Q: The target is a bacterial MmcQ/YjbR family DNA-binding protein, with this sequence: MAKAKRHTPRKTKAKRGVNYARVQEIARELPGVEDSTSYGTPALKVRGTLLARLKEDGETLVLKTTFTDRELLLGAAPDVFYLTDHYLKYPWILVRLPQIDESFLRELMAEAWQLSAPASLVKEREKG

The starting binder is a nanobody: QVQLVESGGGLVQAGDSLRLSCAASGLNFRSTVMGWFRQAPGREREFVASIGWGGNTYYGTDSVKGRFAISRDNAKNTMYLQMNSLKPEDTAVYYCAARTLDRSSRKIIYWGQGTQVTVSS

This is the structural model for those sequences.
């Protein structure tokens, strides 16, 4: 009987795709993150440790991860995530920013921060 | 409470086939990425294959690609790994993994207890 909302798109307010400016805004919410550069393109670091960098195309984010999560994500959404041979042995994943949902990027950036930040800073964030 | 339970392991001879199953409960299976990892004694855990909620697959090495096939049955909340042409180097404990889309950053990957696969020459 429910009048279904039949076929309303999954979320009428869903936002698809982000640009690097938005990545930077999300990053500023994470303690200790600062803008920097790496290999001639914009980067994000926490207390000197690289968390992310923008590729030369201006649309791909190289993001710190674990090998475990990377391998799972590559199976999940190959239209969003990919890997090149250069990064094969390093715990990074390539993210096509125009294809990623902002809330998912926010989650992944929090994970990258947790992997990169000093343990004391991570513990403080977990309390709060 | 999320639980992942592997089954289907055992002792087989080189060249044999096995099919592993991973039954999942306590999560929204349709929005979960599933994967298989394996660990041989004294070695680091190694990625085998993953499968997204839409059926996209990703395989770890060329040696398992073509011999192993990952699949999922969303009606049964179960993931499978079909392993063909087994070799002694496939001997390991095989672990089911689930990556959730939960917004909590505390725990995004769940693991099963593992099932032993032993391939004798």
């Amino acid at each position: 009987m429910a009048k279904a909302k039949r076929h309303t798109p999954r979320k009428t307010k869903a936002k698809r795709g982000v640009n690097y400016a938005r990545v930077q805004e999300i990053a500023r919410e994470l303690p200790g993150v600062e803008d920097s550069t790496s290999y001639g393109t914009p980067a994000l670091k926490v207390r000197g440790t690289l968390l992310a960098r923008l590729k030369e195309d201006g649309e791909t984010l190289v993001l710190k991860t674990t090998f475990t999560d990377r391998e799972l994500l590559l199976g999940a959404a190959p239209d969003v995530f990919y890997l090149t041979d250069h990064y094969l042995k390093y715990p990074w994943i390539l993210v096509r920013l125009p294809q990623i949902d902002e809330s998912f990027l926010r989650e992944l950036m929090a994970e990258a921060w947790q992997l990169s930040a000093p343990a004391s800073l991570v513990k403080e964030r977990e309390k709060g | 409470q999320v639980q992942l339970v592997e089954s289907g392991g055992g002792l087989v001879q080189a060249g044999d086939s096995l099919r592993l199953s991973c039954a999942a409960s306590g999560l929204n299976f349709r929005s979960t990425v599933m994967g298989w990892f394996r660990q041989a004694p004294g070695r680091e855990r190694e990625f085998v294959a993953s499968i997204g909620w839409g059926g996209n697959t990703y395989y770890g090495t060329d040696s398992v690609k073509g011999r192993f096939a990952i699949s999922r049955d969303n009606a049964k909340n179960t993931m499978y790994l079909q392993m063909n042409s087994l070799k002694p180097e496939d001997t390991a404990v095989y672990y089911c993994a689930a990556r959730t889309l939960d917004r909590s950053s505390r725990k995004i990957i769940y693991w099963g207890q593992g099932t032993q696969v032993t391939v004798s020459s």

A: All structures and binding effects here are predictions from modelled interfaces, not measurements.

Q: With each chain numbered sequentially, the first step is Ser50→Gly in the binder's CDR2. What happens?

A: Predicted affinity decreases sharply. Ser50 hydrogen-bonds to the backbone of target Glu71 and rests against target Leu72. Glycine has no side chain to do either job, which may be why the variant has no reliable bound pose. The starting sequence remains the working design.

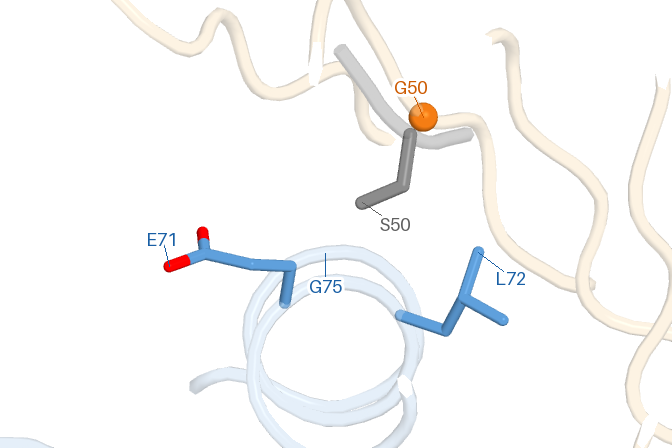
Ser50→Gly beside target Glu71, Leu72 and Gly75, with the old side chain in gray, the new residue in orange and target residues in blue. Throughout, dashed lines are the polar contacts of just the one model drawn; the text counts only contacts that most of the models share.

Q: What about Val33→Trp in CDR1 together with Thr57→Leu in CDR2?

A: The pair greatly underperforms in silico and is dropped. Val33 sits against target Leu72 and Ala76, while Thr57 only grazes target Gly75. The variant cannot be placed with confidence. Tryptophan may be too bulky for valine's space, but neither mutation is tested alone.

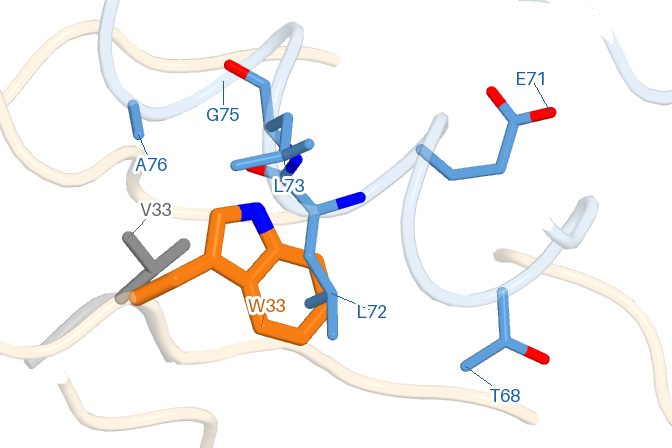
Val33→Trp, overlaid on the earlier design's pose, near target Leu72, Gly75 and Ala76.

Q: How does Tyr58→Ile in CDR2 fare with Ile108→Lys in CDR3?

A: The predicted effect is negative, so neither is kept. Tyr58 touches target Glu71, Leu74 and Gly75, and isoleucine loses the Glu71 contact. Lys108 retains the old contact with target Glu111 and adds a salt bridge to it. That looks favorable, but a new charge pair does not guarantee a net gain, and the two effects cannot be separated.

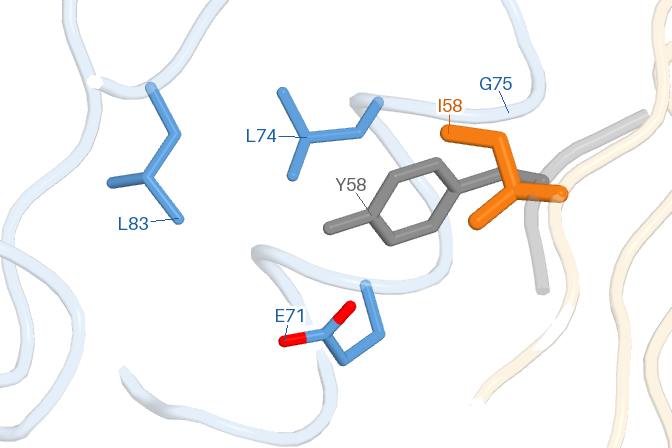
Tyr58→Ile with target Glu71, Leu74, Gly75 and Leu83.

Q: And Arg99→Asn with Ser105→Gly, both in CDR3?

A: There is a large decrease in predicted affinity, and the working design stays. Arg99 forms salt bridges with target Asp69 and Glu107 while lying along target Leu72 and Leu73; Ser105 makes no consistent contact. The variant's pose is uncertain. Losing arginine's reach and charge is the likelier cause, though glycine could also loosen the loop.

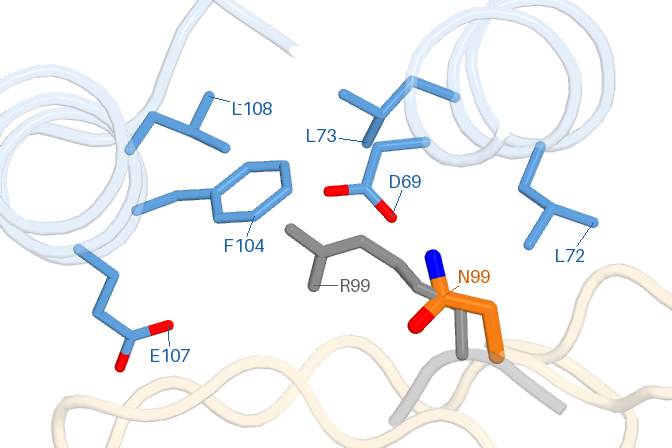
Arg99→Asn among target Asp69, Leu72, Leu73, Phe104 and Glu107.

Q: What does Tyr58→Asn do on its own?

A: The predicted effect is about neutral. The ring's contacts with target Glu71, Leu74 and Gly75 give way to a hydrogen bond from asparagine to the Glu71 backbone. The polar bond may make up for the lost packing, so an aromatic ring seems dispensable here. With no clear gain, Tyr58 stays.

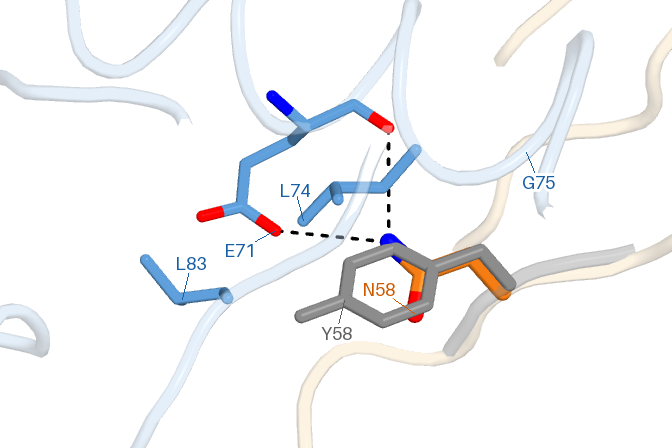
Tyr58→Asn with target Glu71, Leu74, Gly75 and Leu83.

Q: The next step is Asn56→Ser in CDR2. How does it compare?

A: It outperforms the working design in silico and takes its place. Asn56 only leans on target Pro78. Serine keeps that contact and hydrogen-bonds to the backbone of target Gly75 and Ala76, while binder Gly52 gains a backbone-to-backbone bond with Gly75. The shorter side chain seems to let CDR2 settle closer to the end of this target helix, where backbone groups are available for bonding.

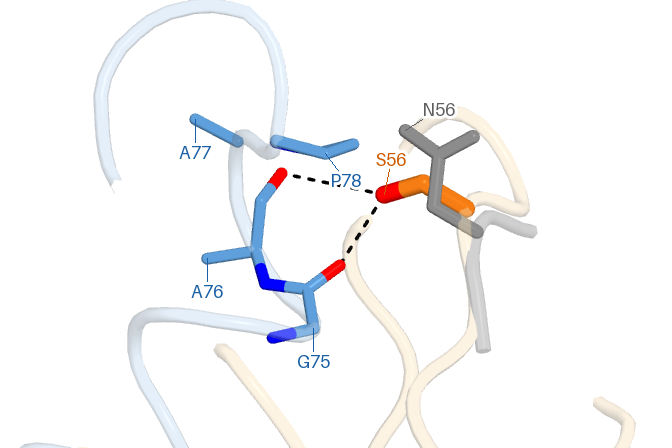
Asn56→Ser beside target Gly75, Ala76, Ala77 and Pro78.

Q: From there, what comes of Ser56→Asn combined with Ile108→Phe?

A: Predicted affinity decreases steeply, and both are discarded. The reversion removes the serine that bonds to target Gly75 and Ala76, and phenylalanine puts a large ring at a CDR3 position that touches target Glu111 in the starting design. No dependable pose emerges, so the contacts cannot show how the loss is shared.

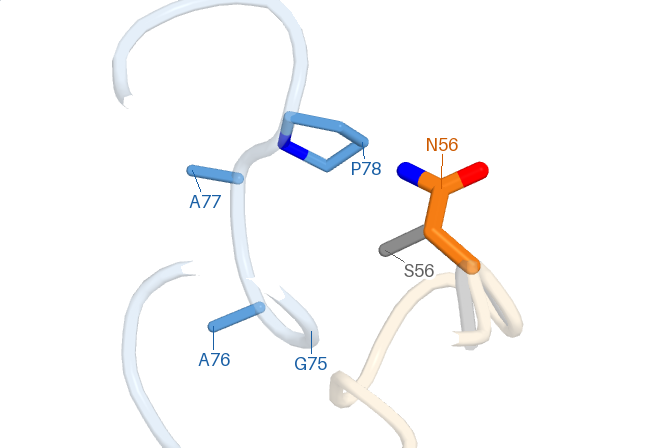
Ser56→Asn near target Gly75, Ala76, Ala77 and Pro78.

Q: What if Ser56→Asn comes with Ile109→Gln in CDR3?

A: The predicted effect is strongly negative, so Ser56 and Ile109 remain. Asn56 still touches target Pro78 but loses serine's backbone bonds. Ile109 lies against target Asp69 and Leu72, whereas glutamine offers only a hydrogen bond to Asp69. Giving up hydrophobic contact with Leu72 plausibly adds to the cost of the reversion.

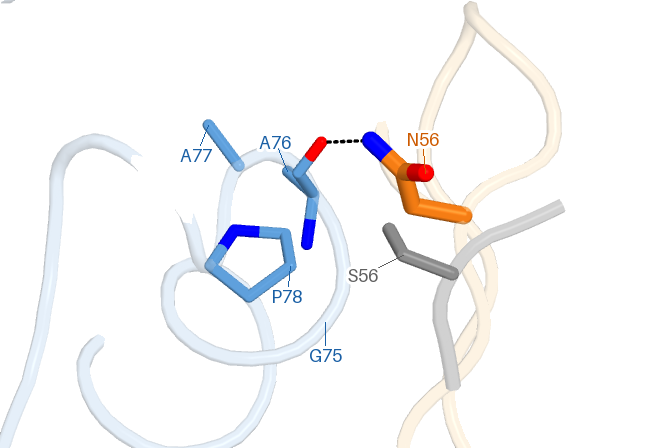
Ser56→Asn alongside the target stretch from Gly75 to Pro78.

Q: What is the result of Ser105→Ala in CDR3?

A: Predicted affinity is essentially unchanged. Neither serine nor alanine keeps up a contact with the target, so the hydroxyl appears to contribute little to the interface. The working design retains Ser105.

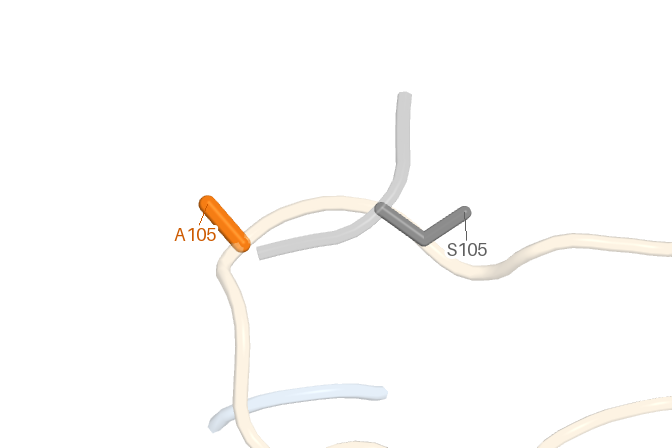
Ser105→Ala, with the old binder overlaid on the new pose and no target residue close enough to draw.

Q: How about Val33→Ala in CDR1?

A: Predicted affinity increases, and Ala33 joins the working design. Alanine keeps valine's contact with target Leu72 but no longer reaches target Ala76, and binder Ser56 loses its bond to the Ala76 backbone. These losses do not explain the gain. A smaller residue might relieve crowding, which would also fit the result for the pair containing Trp33.

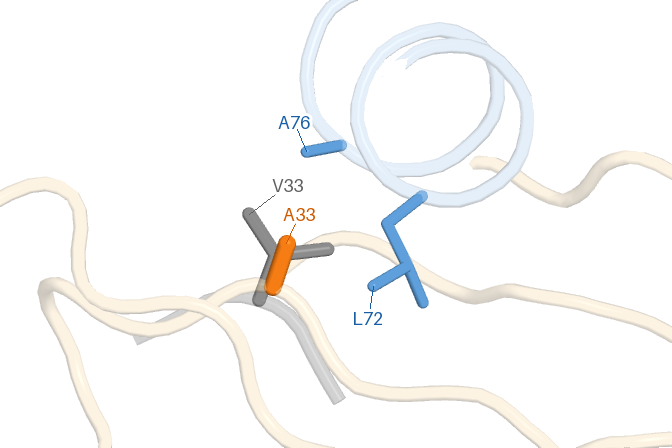
Val33→Ala with target Leu72 and Ala76.

Q: What follows from Ser50→Glu in CDR2?

A: This variant underperforms by a wide margin in silico and is set aside. By now Ser50 bonds to the backbone of both target Glu71 and Gly75, besides touching Leu72. With glutamate, no convincing pose is found. A long, charged side chain probably fits poorly here, and the glycine result suggests that smallness alone is not enough either.

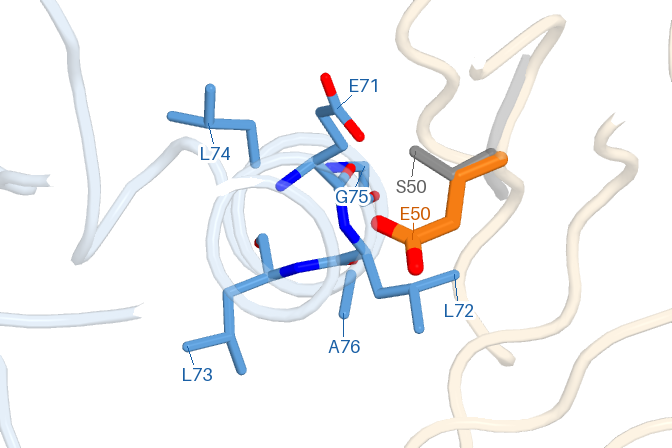
Ser50→Glu, overlaid on the earlier design's pose, against target Glu71 through Ala76.

Q: And Gly52→Met, in the same loop?

A: The predicted effect is large and negative, so Gly52 stays. Its backbone bonds directly to the backbone of target Gly75, which requires a close approach. The methionine variant has no well-defined binding position, perhaps because that approach leaves little room for a side chain.

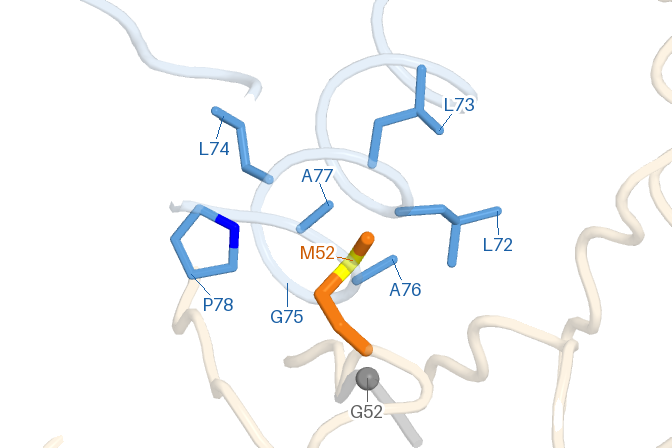
Gly52→Met, overlaid on the earlier design's pose, against target Leu72 through Pro78.

Q: How does the neighboring mutation Ile51→Tyr turn out?

A: Predicted affinity decreases greatly, and Ile51 is retained. Either residue merely brushes target Gly75 and Ala76, but contacts shift elsewhere. Binder Trp53 gains a backbone bond to target Ala76 and contacts with Ala76 and Ala77. Meanwhile, binder Ser50 loses its bond to target Gly75, Ser56 leaves target Pro78, and Arg99 leaves target Leu72. The larger ring seems to reseat CDR2 less favorably.

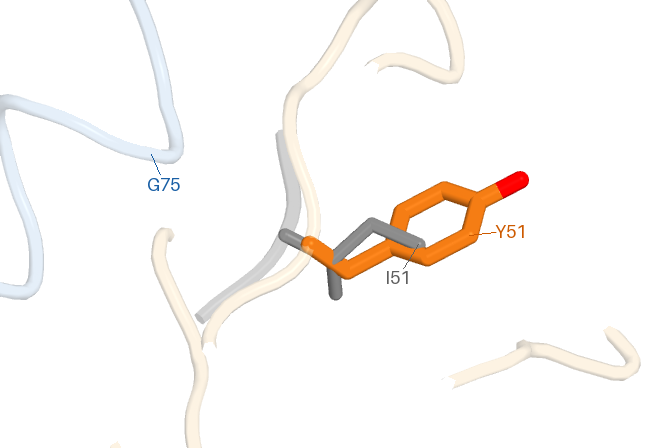
Ile51→Tyr near target Gly75.

Q: What happens with Gly54→Ser in CDR2 plus Arg103→Pro in CDR3?

A: The predicted effect is positive, and both are carried forward. Position 54 has no stable target contact before or after. Binder Arg103 touches and hydrogen-bonds to target Ser103, but also sits near the like charge of target Lys15. Proline gives up that bond and fits against target Ser103 and Phe104, while binder Lys107 gains a salt bridge with target Asp69. Less repulsion and a stiffer loop could account for the gain, although neither mutation can be credited alone.

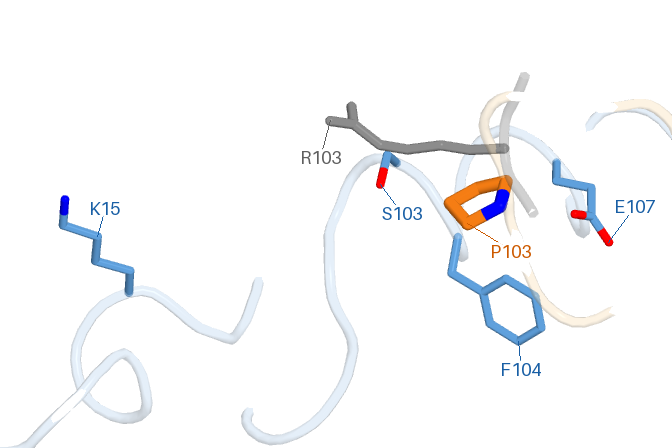
Binder Arg103→Pro with target Lys15, Ser103, Phe104 and Glu107.

Q: On that design, what does Ser50→Tyr do?

A: It underperforms heavily in silico and is not adopted. Serine's bonds to target Glu71 and Gly75 and its contact with Leu72 are replaced by an uncertain pose. Tyrosine also has a hydroxyl, but carries it at the end of a bulky ring. All three replacements suggest that this spot needs a hydroxyl close to the binder's backbone.

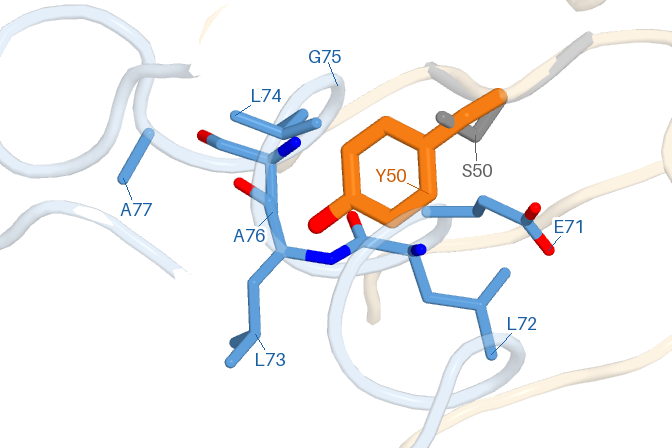
Ser50→Tyr, overlaid on the earlier design's pose, against target Glu71 through Ala77.

Q: How does Gly52→Ser compare with the working design?

A: A large decrease in predicted affinity keeps glycine in place. Serine touches target Ala76 but loses the backbone bond to target Gly75. Binder Ser50 and Ser56 lose their Gly75 bonds too, and Ser56 parts from target Pro78. New contacts from Ala33 to target Ala76 and from Ile109 to target Thr68 and Asp69 do not compensate. Even a small side chain appears to disrupt the close fit.

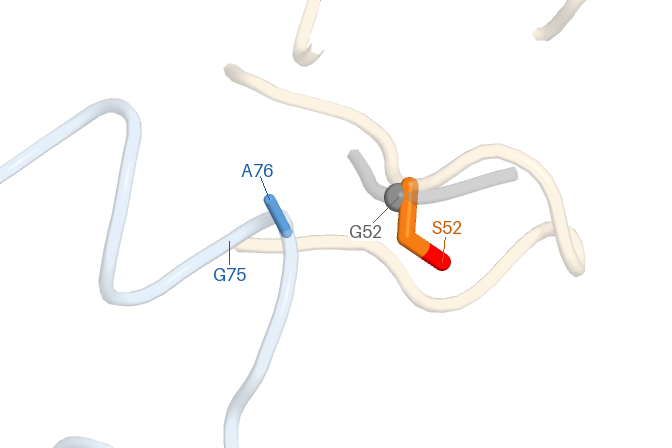
Gly52→Ser beside target Gly75 and Ala76.

Q: And Ser56→Asn as a single mutation?

A: Predicted affinity decreases, so Ser56 stays. Asparagine still touches target Pro78 but lacks the bond to target Gly75, and binder Ser50 loses its Gly75 bond as well. The loss is milder than in the paired reversions, suggesting that Phe108 and Gln109 carry their own costs, although the surrounding design differs.

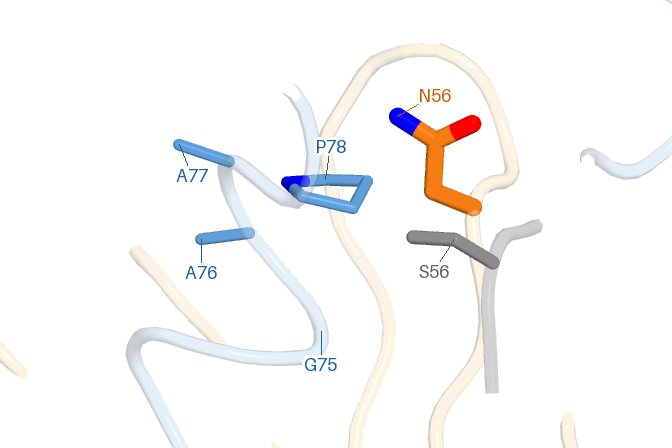
Ser56→Asn with target Gly75, Ala76, Ala77 and Pro78.

Q: Which design comes out best overall?

A: The one carrying Val33→Ala, Gly54→Ser, Asn56→Ser and Arg103→Pro. It far outperforms the starting design in silico, and its interface is predicted with confidence. Its sequence is: QVQLVESGGGLVQAGDSLRLSCAASGLNFRSTAMGWFRQAPGREREFVASIGWSGSTYYGTDSVKGRFAISRDNAKNTMYLQMNSLKPEDTAVYYCAARTLDPSSRKIIYWGQGTQVTVSS

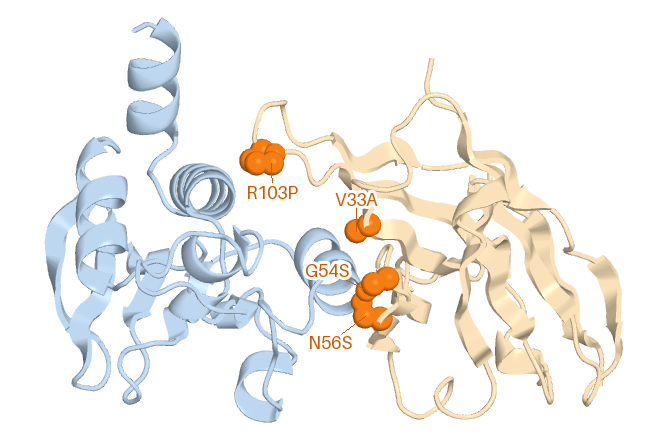
The whole final complex, with the target in pale blue, the binder in pale orange and side chains that differ from the start as orange spheres.

Q: What does this target want from a binder?

A: The predictions favor a compact CDR2 that hydrogen-bonds to the target's backbone. Binder Ser50, Gly52 and Ser56 all converge on target Gly75, and Ser50 also bonds to target Glu71. That points to short hydroxyl side chains at 50 and 56, and no side chain at 52.

They also favor hydrophobic cover for target Thr68 and Leu72, supplied by binder Ala33 and Ile109 and by framework Phe37 and Trp111, with alanine preferred to valine at 33. Binder Phe47 and Tyr58 lie against target Glu71, though asparagine serves about as well at 58. The framework residues are never varied, so their roles rest on modelled contacts alone.

In CDR3, the favored pattern matches charge to the local surface. Binder Arg99 and Lys107 meet the acidic patch of target Asp69, Glu107 and Glu111, while nonpolar Leu101 and Pro103 cover target Phe104.

The clearest things to avoid, by these predictions, are replacing binder Ser50 or Gly52, putting a bulky ring at 51 and returning to asparagine at 56. Paired mutations argue more tentatively against large aromatics at 33 or 108, a short neutral residue at 99, a polar one at 109, and positive charge near target Lys15.